User: The target is a MarR family winged helix-turn-helix transcriptional regulator from Epulopiscium sp. 'N.t. morphotype B'.

Target sequence: MKDDRSINRYLSQIYRKSIRFLQCKLAEEDVGCGQFTFLEQIFKYEGISQEELSNKLVIDKTTTARAVKKLEDKGYVRREKRINDKRTYGIYVTERAIAEHENIANAFRDLDNVFNDALTVSEKDTLINLLAKICNHSQMK

Starting minibinder: PAERWIRYAEENKDDPERLKQALKDLGEELRRRARETGNQDLLEVAYKILEKAIGISKKPVFTPEDAEEIIRAVRELLEGL

Computed backbone of the complex, before any changes:
Amino acid sequence: MKDDRSINRYLSQIYRKSIRFLQCKLAEEDVGCGQFTFLEQIFKYEGISQEELSNKLVIDKTTTARAVKKLEDKGYVRREKRINDKRTYGIYVTERAIAEHENIANAFRDLDNVFNDALTVSEKDTLINLLAKICNHSQMK
Amino acid sequence: PAERWIRYAEENKDDPERLKQALKDLGEELRRRARETGNQDLLEVAYKILEKAIGISKKPVFTPEDAEEIIRAVRELLEGL
Repeated sequence: MKDDRSINRYLSQIYRKSIRFLQCKLAEEDVGCGQFTFLEQIFKYEGISQEELSNKLVIDKTTTARAVKKLEDKGYVRREKRINDKRTYGIYVTERAIAEHENIANAFRDLDNVFNDALTVSEKDTLINLLAKICNHSQMK
Repeated sequence: PAERWIRYAEENKDDPERLKQALKDLGEELRRRARETGNQDLLEVAYKILEKAIGISKKPVFTPEDAEEIIRAVRELLEGL
């Protein structure tokens, strides 16, 4: 194709470049490449259930369960019965995760800054709205 | 509230283990309040304070300047709430 500009192609490239960026920034951390996004969300929404985490990330339950288990096995998270609903388990970060909090947060902030430097404020706002529109399209369930 | 937490930390700044415990107690209190209220900004502050408490144990030599820097950083975090 002489003009291979498609939304899907760019999204795929941006995703892979983002993962490589995070892997490079966090090379010395014991968090695996498939777990960064999950851990970042658990920091932000501590006490989130595994089902809520799966829904928030739009990642299937099996993949979510494996990522949470790997984080738990490495000592980054623990599951405890929730204060407000003792029939469900919430996911909480451990001291090991907290000790690495700033490094993980900075890596994600640095990635966001790459996007911000590439775009004007107006372009960023427009892009976010267009991406949200696609995400919320009924056929993208 | 914020001044009370700072005074507690300053009263313990000359003993690294006591300063660590004071910061841990503060961070865990803020973490608990953040979970009860859903306040993500407070949760972030709690994590930063807890990270500093953990960092005290990682230093082979902990100086008075280290303690003052940590207390200043915590004061700034609390004032941003």

Reply: All structures and binding effects discussed here are computed predictions, not laboratory measurements.

User: What do Q40P and E51G do in the binder's third helix? Q40 rests against target Y45, while E51 contacts target A99 and E102, hydrogen bonding to the latter's backbone.

Reply: The pair ranks better and becomes the best design so far. P40 meets target K44, G51 grazes target I98, and binder K24 loses its salt bridge to target E95. Removing a negative charge beside target E102 may help, as may proline at the start of a helix, but their effects cannot be separated.

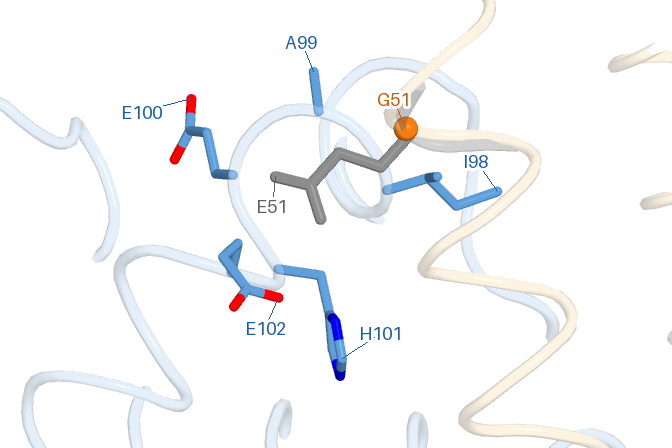
E51G near target I98, A99, H101 and E102, with the old side chain gray, the new one orange and target residues blue. Each close-up shows one of several predicted models, with close polar atoms joined by dashes; the text counts only contacts that most of the models share.

User: What about A34G, in the second helix? The alanine has no lasting contact with the target.

Reply: It is predicted to boost binding greatly and is carried forward. Glycine makes no steady contact either, so the interface does not explain the gain. Losing the methyl group might let the binder's helices settle differently.

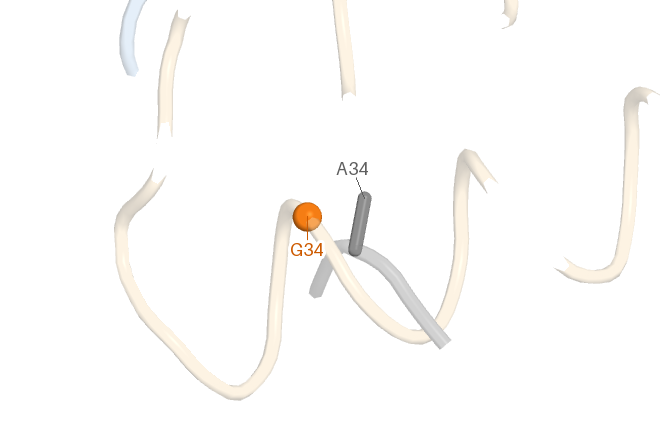
A34G, with no target residue near enough to draw.

User: And E44Y with L50V, both in the third helix? Binder E44 brushes target H101, and L50 lies against target I98.

Reply: This variant ranks worse than the best design so far. Y44 packs against target H101, V50 still reaches target I98, and binder K24 regains its salt bridge, but P40 loses a contact it had acquired with target Y45. That loss, or valine's weaker helix preference, may outweigh the additions.

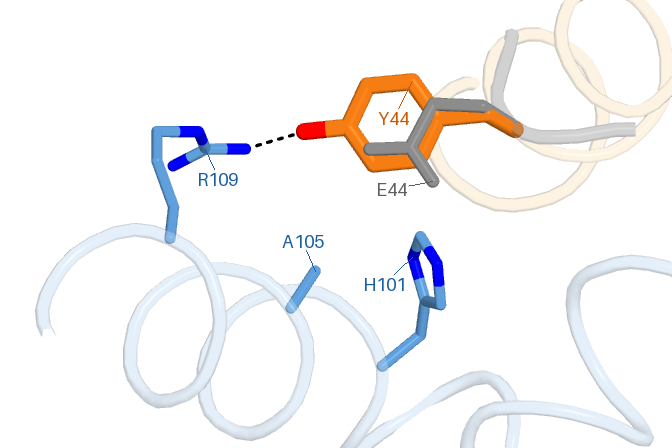
E44Y beside target H101, A105 and R109.

User: How do L43M and E44Q fare? Binder L43, also in the third helix, leans on target E46, and E44 only skims target H101.

Reply: Together they are predicted to diminish binding and are dropped. Both new side chains touch the same partners as before, leaving no evident cause.

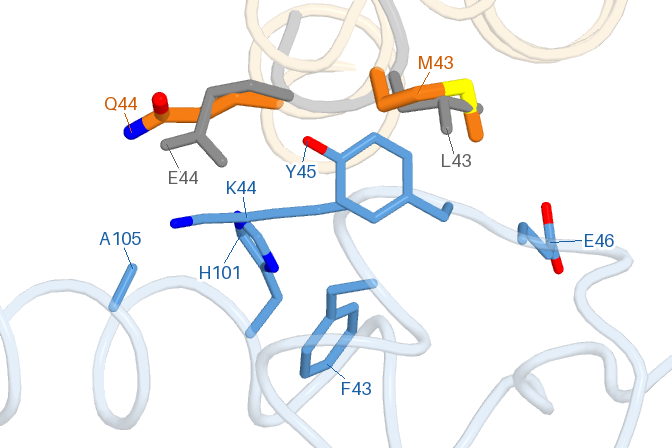
L43M and E44Q with target F43, K44, Y45, E46, H101 and A105.

User: What happens with Y47L? This third-helix tyrosine sits among target F43, V93, I98 and H101, and hydrogen bonds to target E46 and the F43 backbone.

Reply: It ranks worse, so tyrosine stays for now. Leucine keeps target F43, I98 and H101 but gives up V93 and the hydrogen bonds, which probably costs some fit in this setting. Elsewhere, binder L43 reaches target Y45, and binder R35 comes near the like-charged target R78.

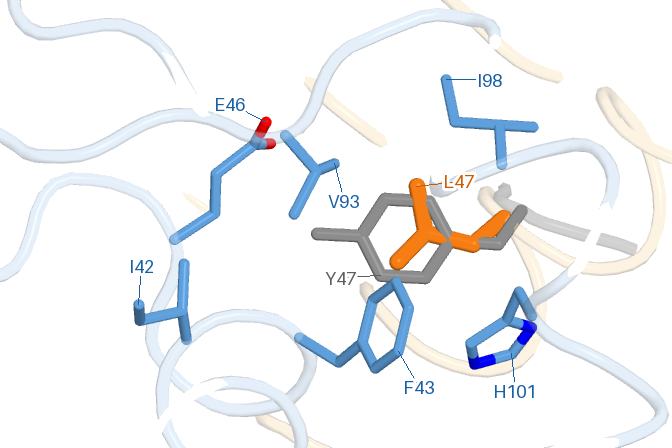
Y47L among target F43, E46, V93, I98 and H101.

User: And P40E? The proline lies against target K44 and Y45.

Reply: Predicted binding is sharply diminished, although E40 still touches target K44 and hydrogen bonds to target Y45. Proline's rigid, nonpolar ring may suit this spot better than a flexible, charged side chain.

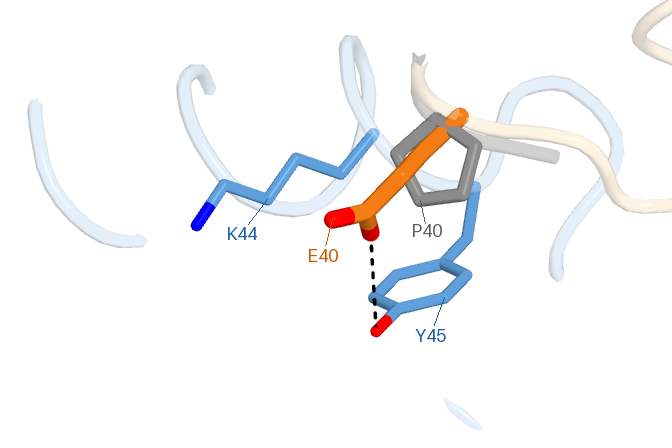
P40E next to target K44 and Y45.

User: Suppose L43I comes with Y47R. Binder L43 contacts target E46, and Y47 occupies the patch around target F43 and I98.

Reply: That ranks far worse, with no reliable placement of the binder. Arginine may be too polar for this largely hydrophobic patch, or the branched isoleucine may fit the helix poorly.

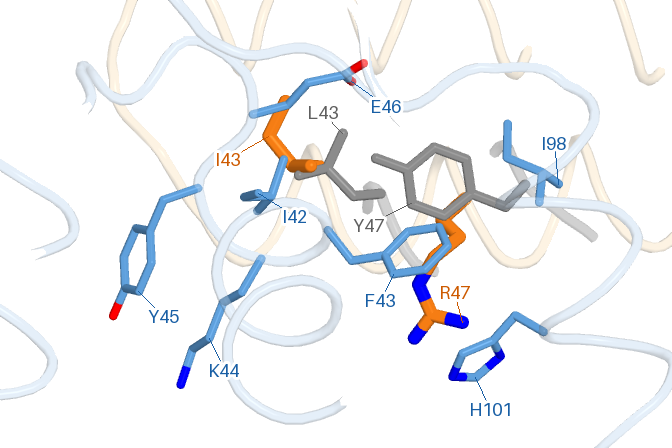
Y47R and L43I near target F43, K44, Y45, E46, I98 and H101.

User: What does R31W do? From the second helix, R31 forms a salt bridge with target E46 and a hydrogen bond to the target V93 backbone, close to target R78.

Reply: It is predicted to diminish binding severely, and the docking becomes uncertain. Tryptophan is bulky and cannot form the salt bridge. Arginine's polar interactions appear to be worth more than any repulsion from target R78.

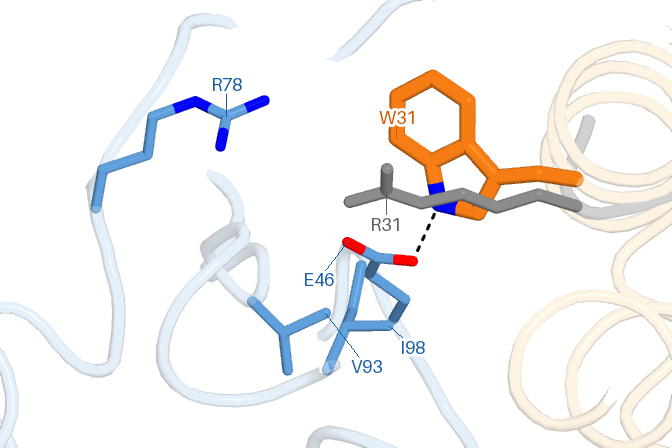
R31W with target E46, R78, V93 and I98.

User: How about K58I, late in the third helix? The lysine has only a glancing contact with target A99.

Reply: The variant ranks far worse and has no dependable bound arrangement. So light a contact does not account for that. Lysine might instead support the binder's own structure.

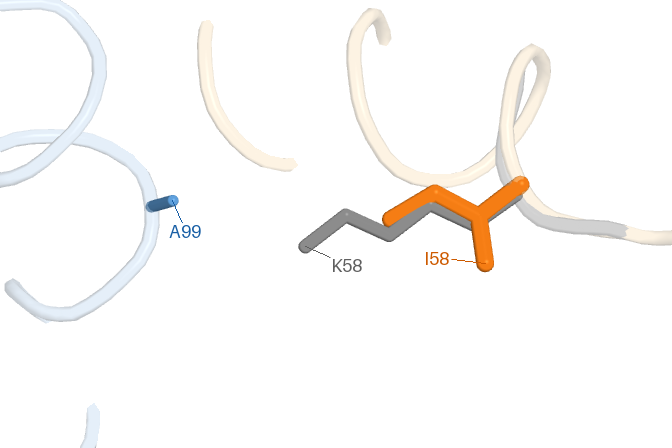
K58I near target A99, overlaid on the earlier design's pose.

User: And L43F with L50P? These binder leucines touch target E46 and I98, respectively.

Reply: Predicted binding is greatly diminished, and how the two proteins would meet is unclear. Proline in mid-helix breaks backbone hydrogen bonding, making it a likely cause, though the larger phenylalanine could also crowd the interface.

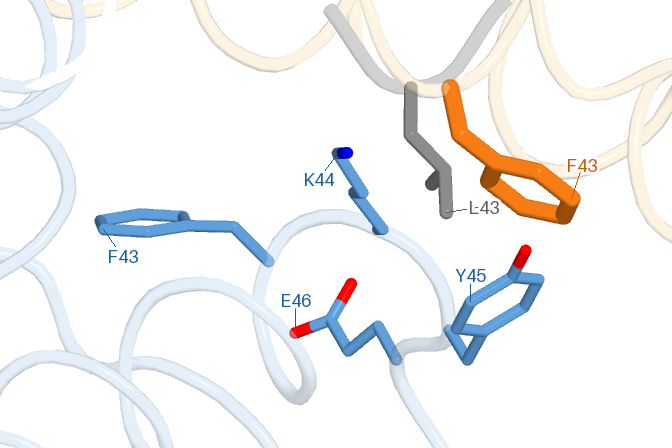
L43F near target F43, K44, Y45 and E46, superposed on the earlier design's pose.

User: What if L43M and Y47L are combined? Binder L43 rests on target E46, while Y47 has its hydrogen bonds and its packing around target F43.

Reply: The combination ranks better and is now the best design so far. M43 touches target K44 as well as E46, and L47 packs against target F43, I98 and H101. Each change previously appeared in a variant that ranked worse. These residues sit one helical turn apart, so the smaller leucine may let flexible methionine find a better fit.

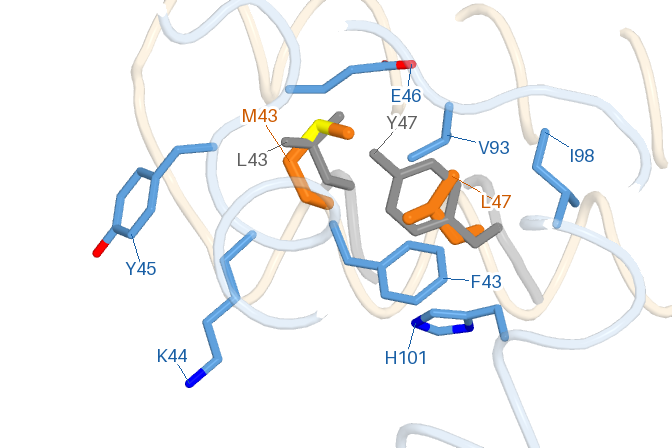
Y47L and L43M with target F43, K44, E46, I98 and H101.

User: What about R31L with K48Q? Binder R31 still holds target E46 and the V93 backbone, and K48, in the third helix, lies along target H101.

Reply: This ranks far worse than the best design so far, without a trustworthy model of the complex. Leucine can make neither of arginine's polar interactions, a plausible cause given R31W, although K48Q may contribute.

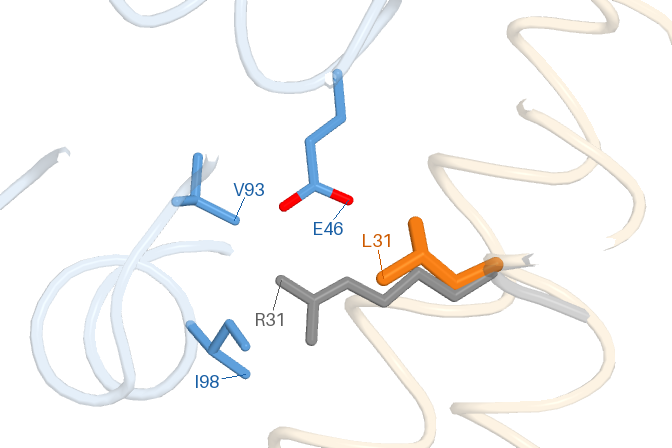
R31L near target E46, V93 and I98, placed on the earlier design's pose.

User: And R31E with R35N? Both second-helix arginines now form salt bridges with target E46, and R35 also rests on target Y92.

Reply: A large drop in binding is predicted, and the binder's position is unresolved. The changes remove the positive charges facing target E46 and introduce a negative one, probably turning attraction into repulsion.

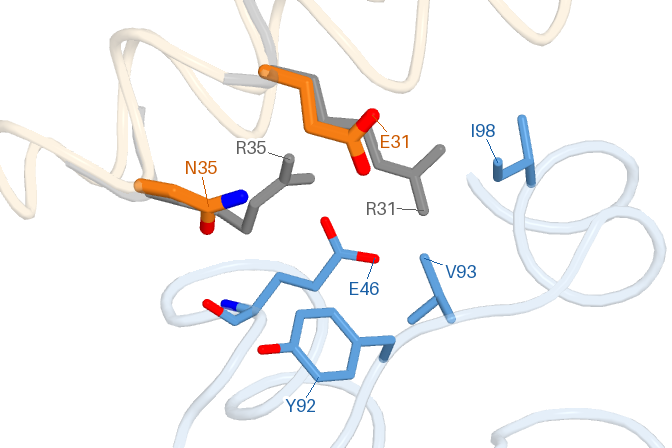
R31E and R35N near target E46, Y92 and V93, shown on the earlier design's pose.

User: How do E44L and I54V compare? Binder E44 grazes target H101 and A105, while I54, in the third helix, spans target E95, I98 and A99.

Reply: They rank far worse. L44 now touches target K44, and V54 retains only target A99. Valine may be too short to cover this stretch of target helix, but the leucine could share the blame.

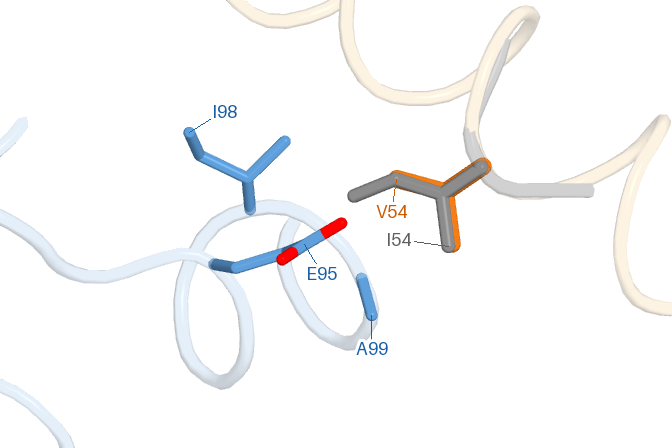
I54V facing target E95, I98 and A99.

User: What comes of R35D with L50F? Binder R35 engages target E46 and Y92, and L50 contacts target I98.

Reply: They are predicted to diminish binding strongly, with no well-defined docking. Aspartate could repel target E46, and phenylalanine may be too large for the space beside target I98.

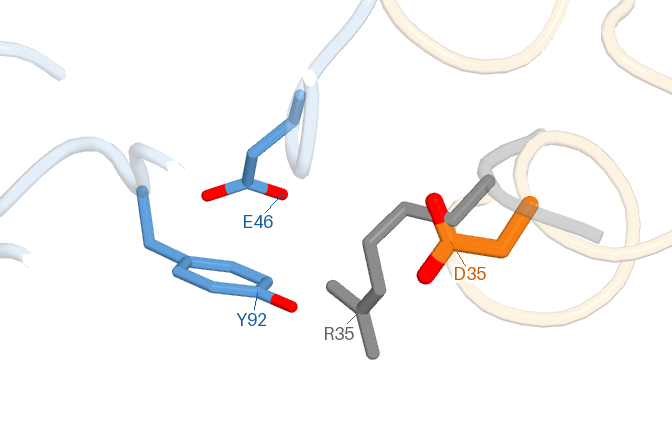
R35D near target E46 and Y92, overlaid on the earlier design's pose.

User: And the charge reversals E44K and K58E? Binder E44 skims target H101 and A105, and K58 skims target A99.

Reply: This variant ranks far worse and cannot be placed reliably. Those faint contacts offer little explanation, though the result fits the idea that lysine matters at binder position 58.

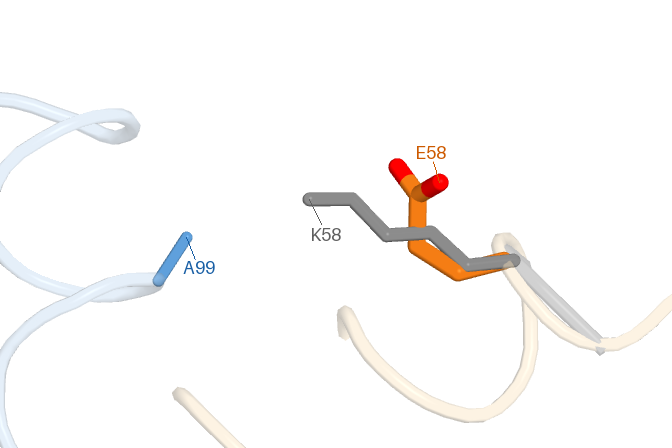
K58E near target A99, superposed on the earlier design's pose.

User: What about L47V with I54M? Binder L47 touches target F43, I98 and H101, and I54 touches target E95, I98 and A99.

Reply: Binding is predicted to diminish substantially, even though both replacements keep the same partners. The contacts give no cause, but shorter valine or more flexible methionine may fit less snugly.

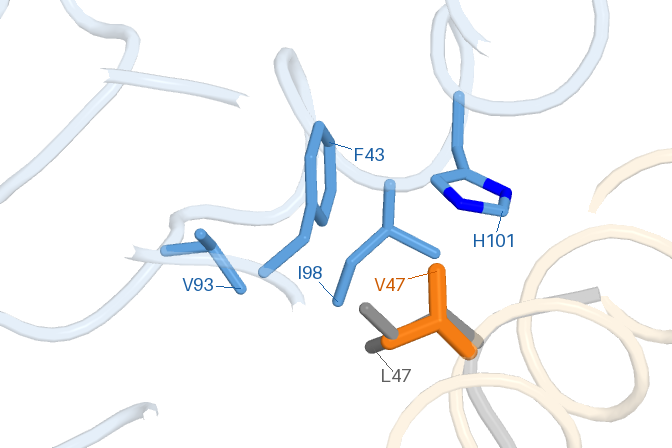
L47V among target F43, V93, I98 and H101.

User: What does M43S do? The methionine lies across target K44 and E46.

Reply: It ranks far worse. Serine keeps target K44 but loses E46, while binder L47 reaches target V93 and binder R35 nears the positive target R78. A small polar residue probably leaves empty the space that methionine fills.

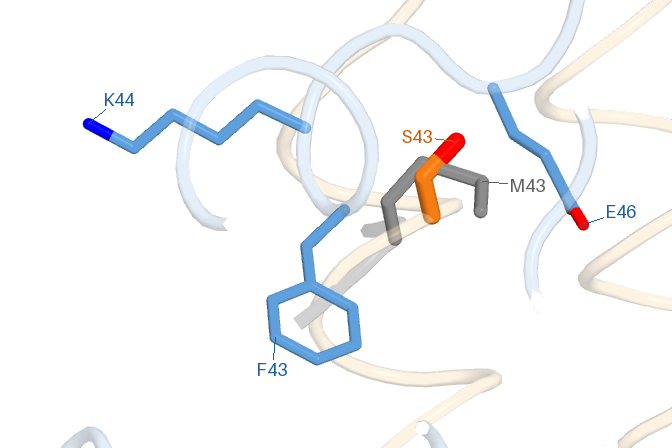
M43S beside target F43, K44 and E46.

User: And N39D, in the loop before the binder's third helix? The asparagine has no stable target contact.

Reply: Predicted binding is essentially unchanged, so N39 stays. Aspartate also makes no lasting contact, which may be why its charge is tolerated.

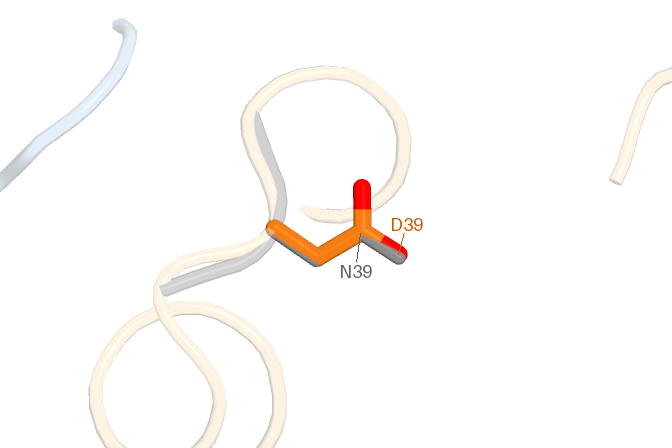
N39D, with no target residue within drawing range.

User: Which design is best overall, and what does this target want from a binder?

Reply: The best carries A34G, Q40P, L43M, Y47L and E51G. It ranks far better than the start, and its interface is predicted with confidence.

Final sequence: PAERWIRYAEENKDDPERLKQALKDLGEELRRRGRETGNPDLMEVALKILGKAIGISKKPVFTPEDAEEIIRAVRELLEGL

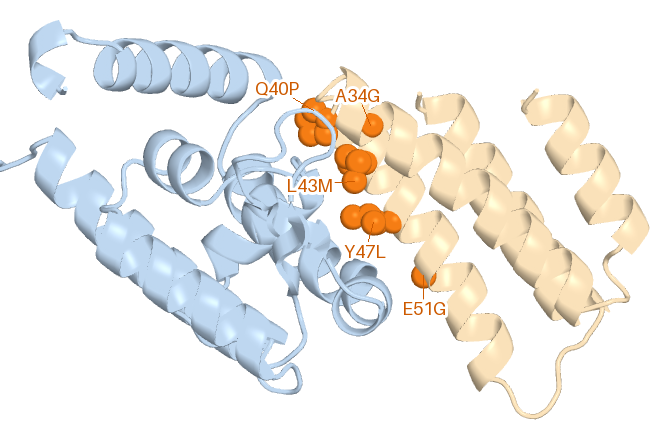
The final complex, with the target pale blue, the binder pale orange and side chains that differ from the start as orange spheres.

The predictions favor positive charge facing target E46. Binder R31 has direct support from a single change, while R35 is replaced only alongside other changes.

Next to these, they favor a nonpolar face on the binder's third helix: rigid P40 against target K44 and Y45, long M43 across target K44 and E46, and L47 against target F43, I98 and H101. Leucine at 47 ranks above tyrosine only with M43 present. L50 and I54 extend this face over target I98, and K48 rests on target H101, though none is tested alone.

They also favor glycine at binder position 34 and lysine at 58, for reasons the contacts do not reveal. G51 avoids a negative charge near target E102, but its individual value is unknown.

The predictions argue against acidic residues facing target E46, glutamate at binder position 40, serine at 43, and probably arginine at 47 or proline in mid-helix. Extra contacts alone do not ensure a better rank, and neighboring changes are best judged together.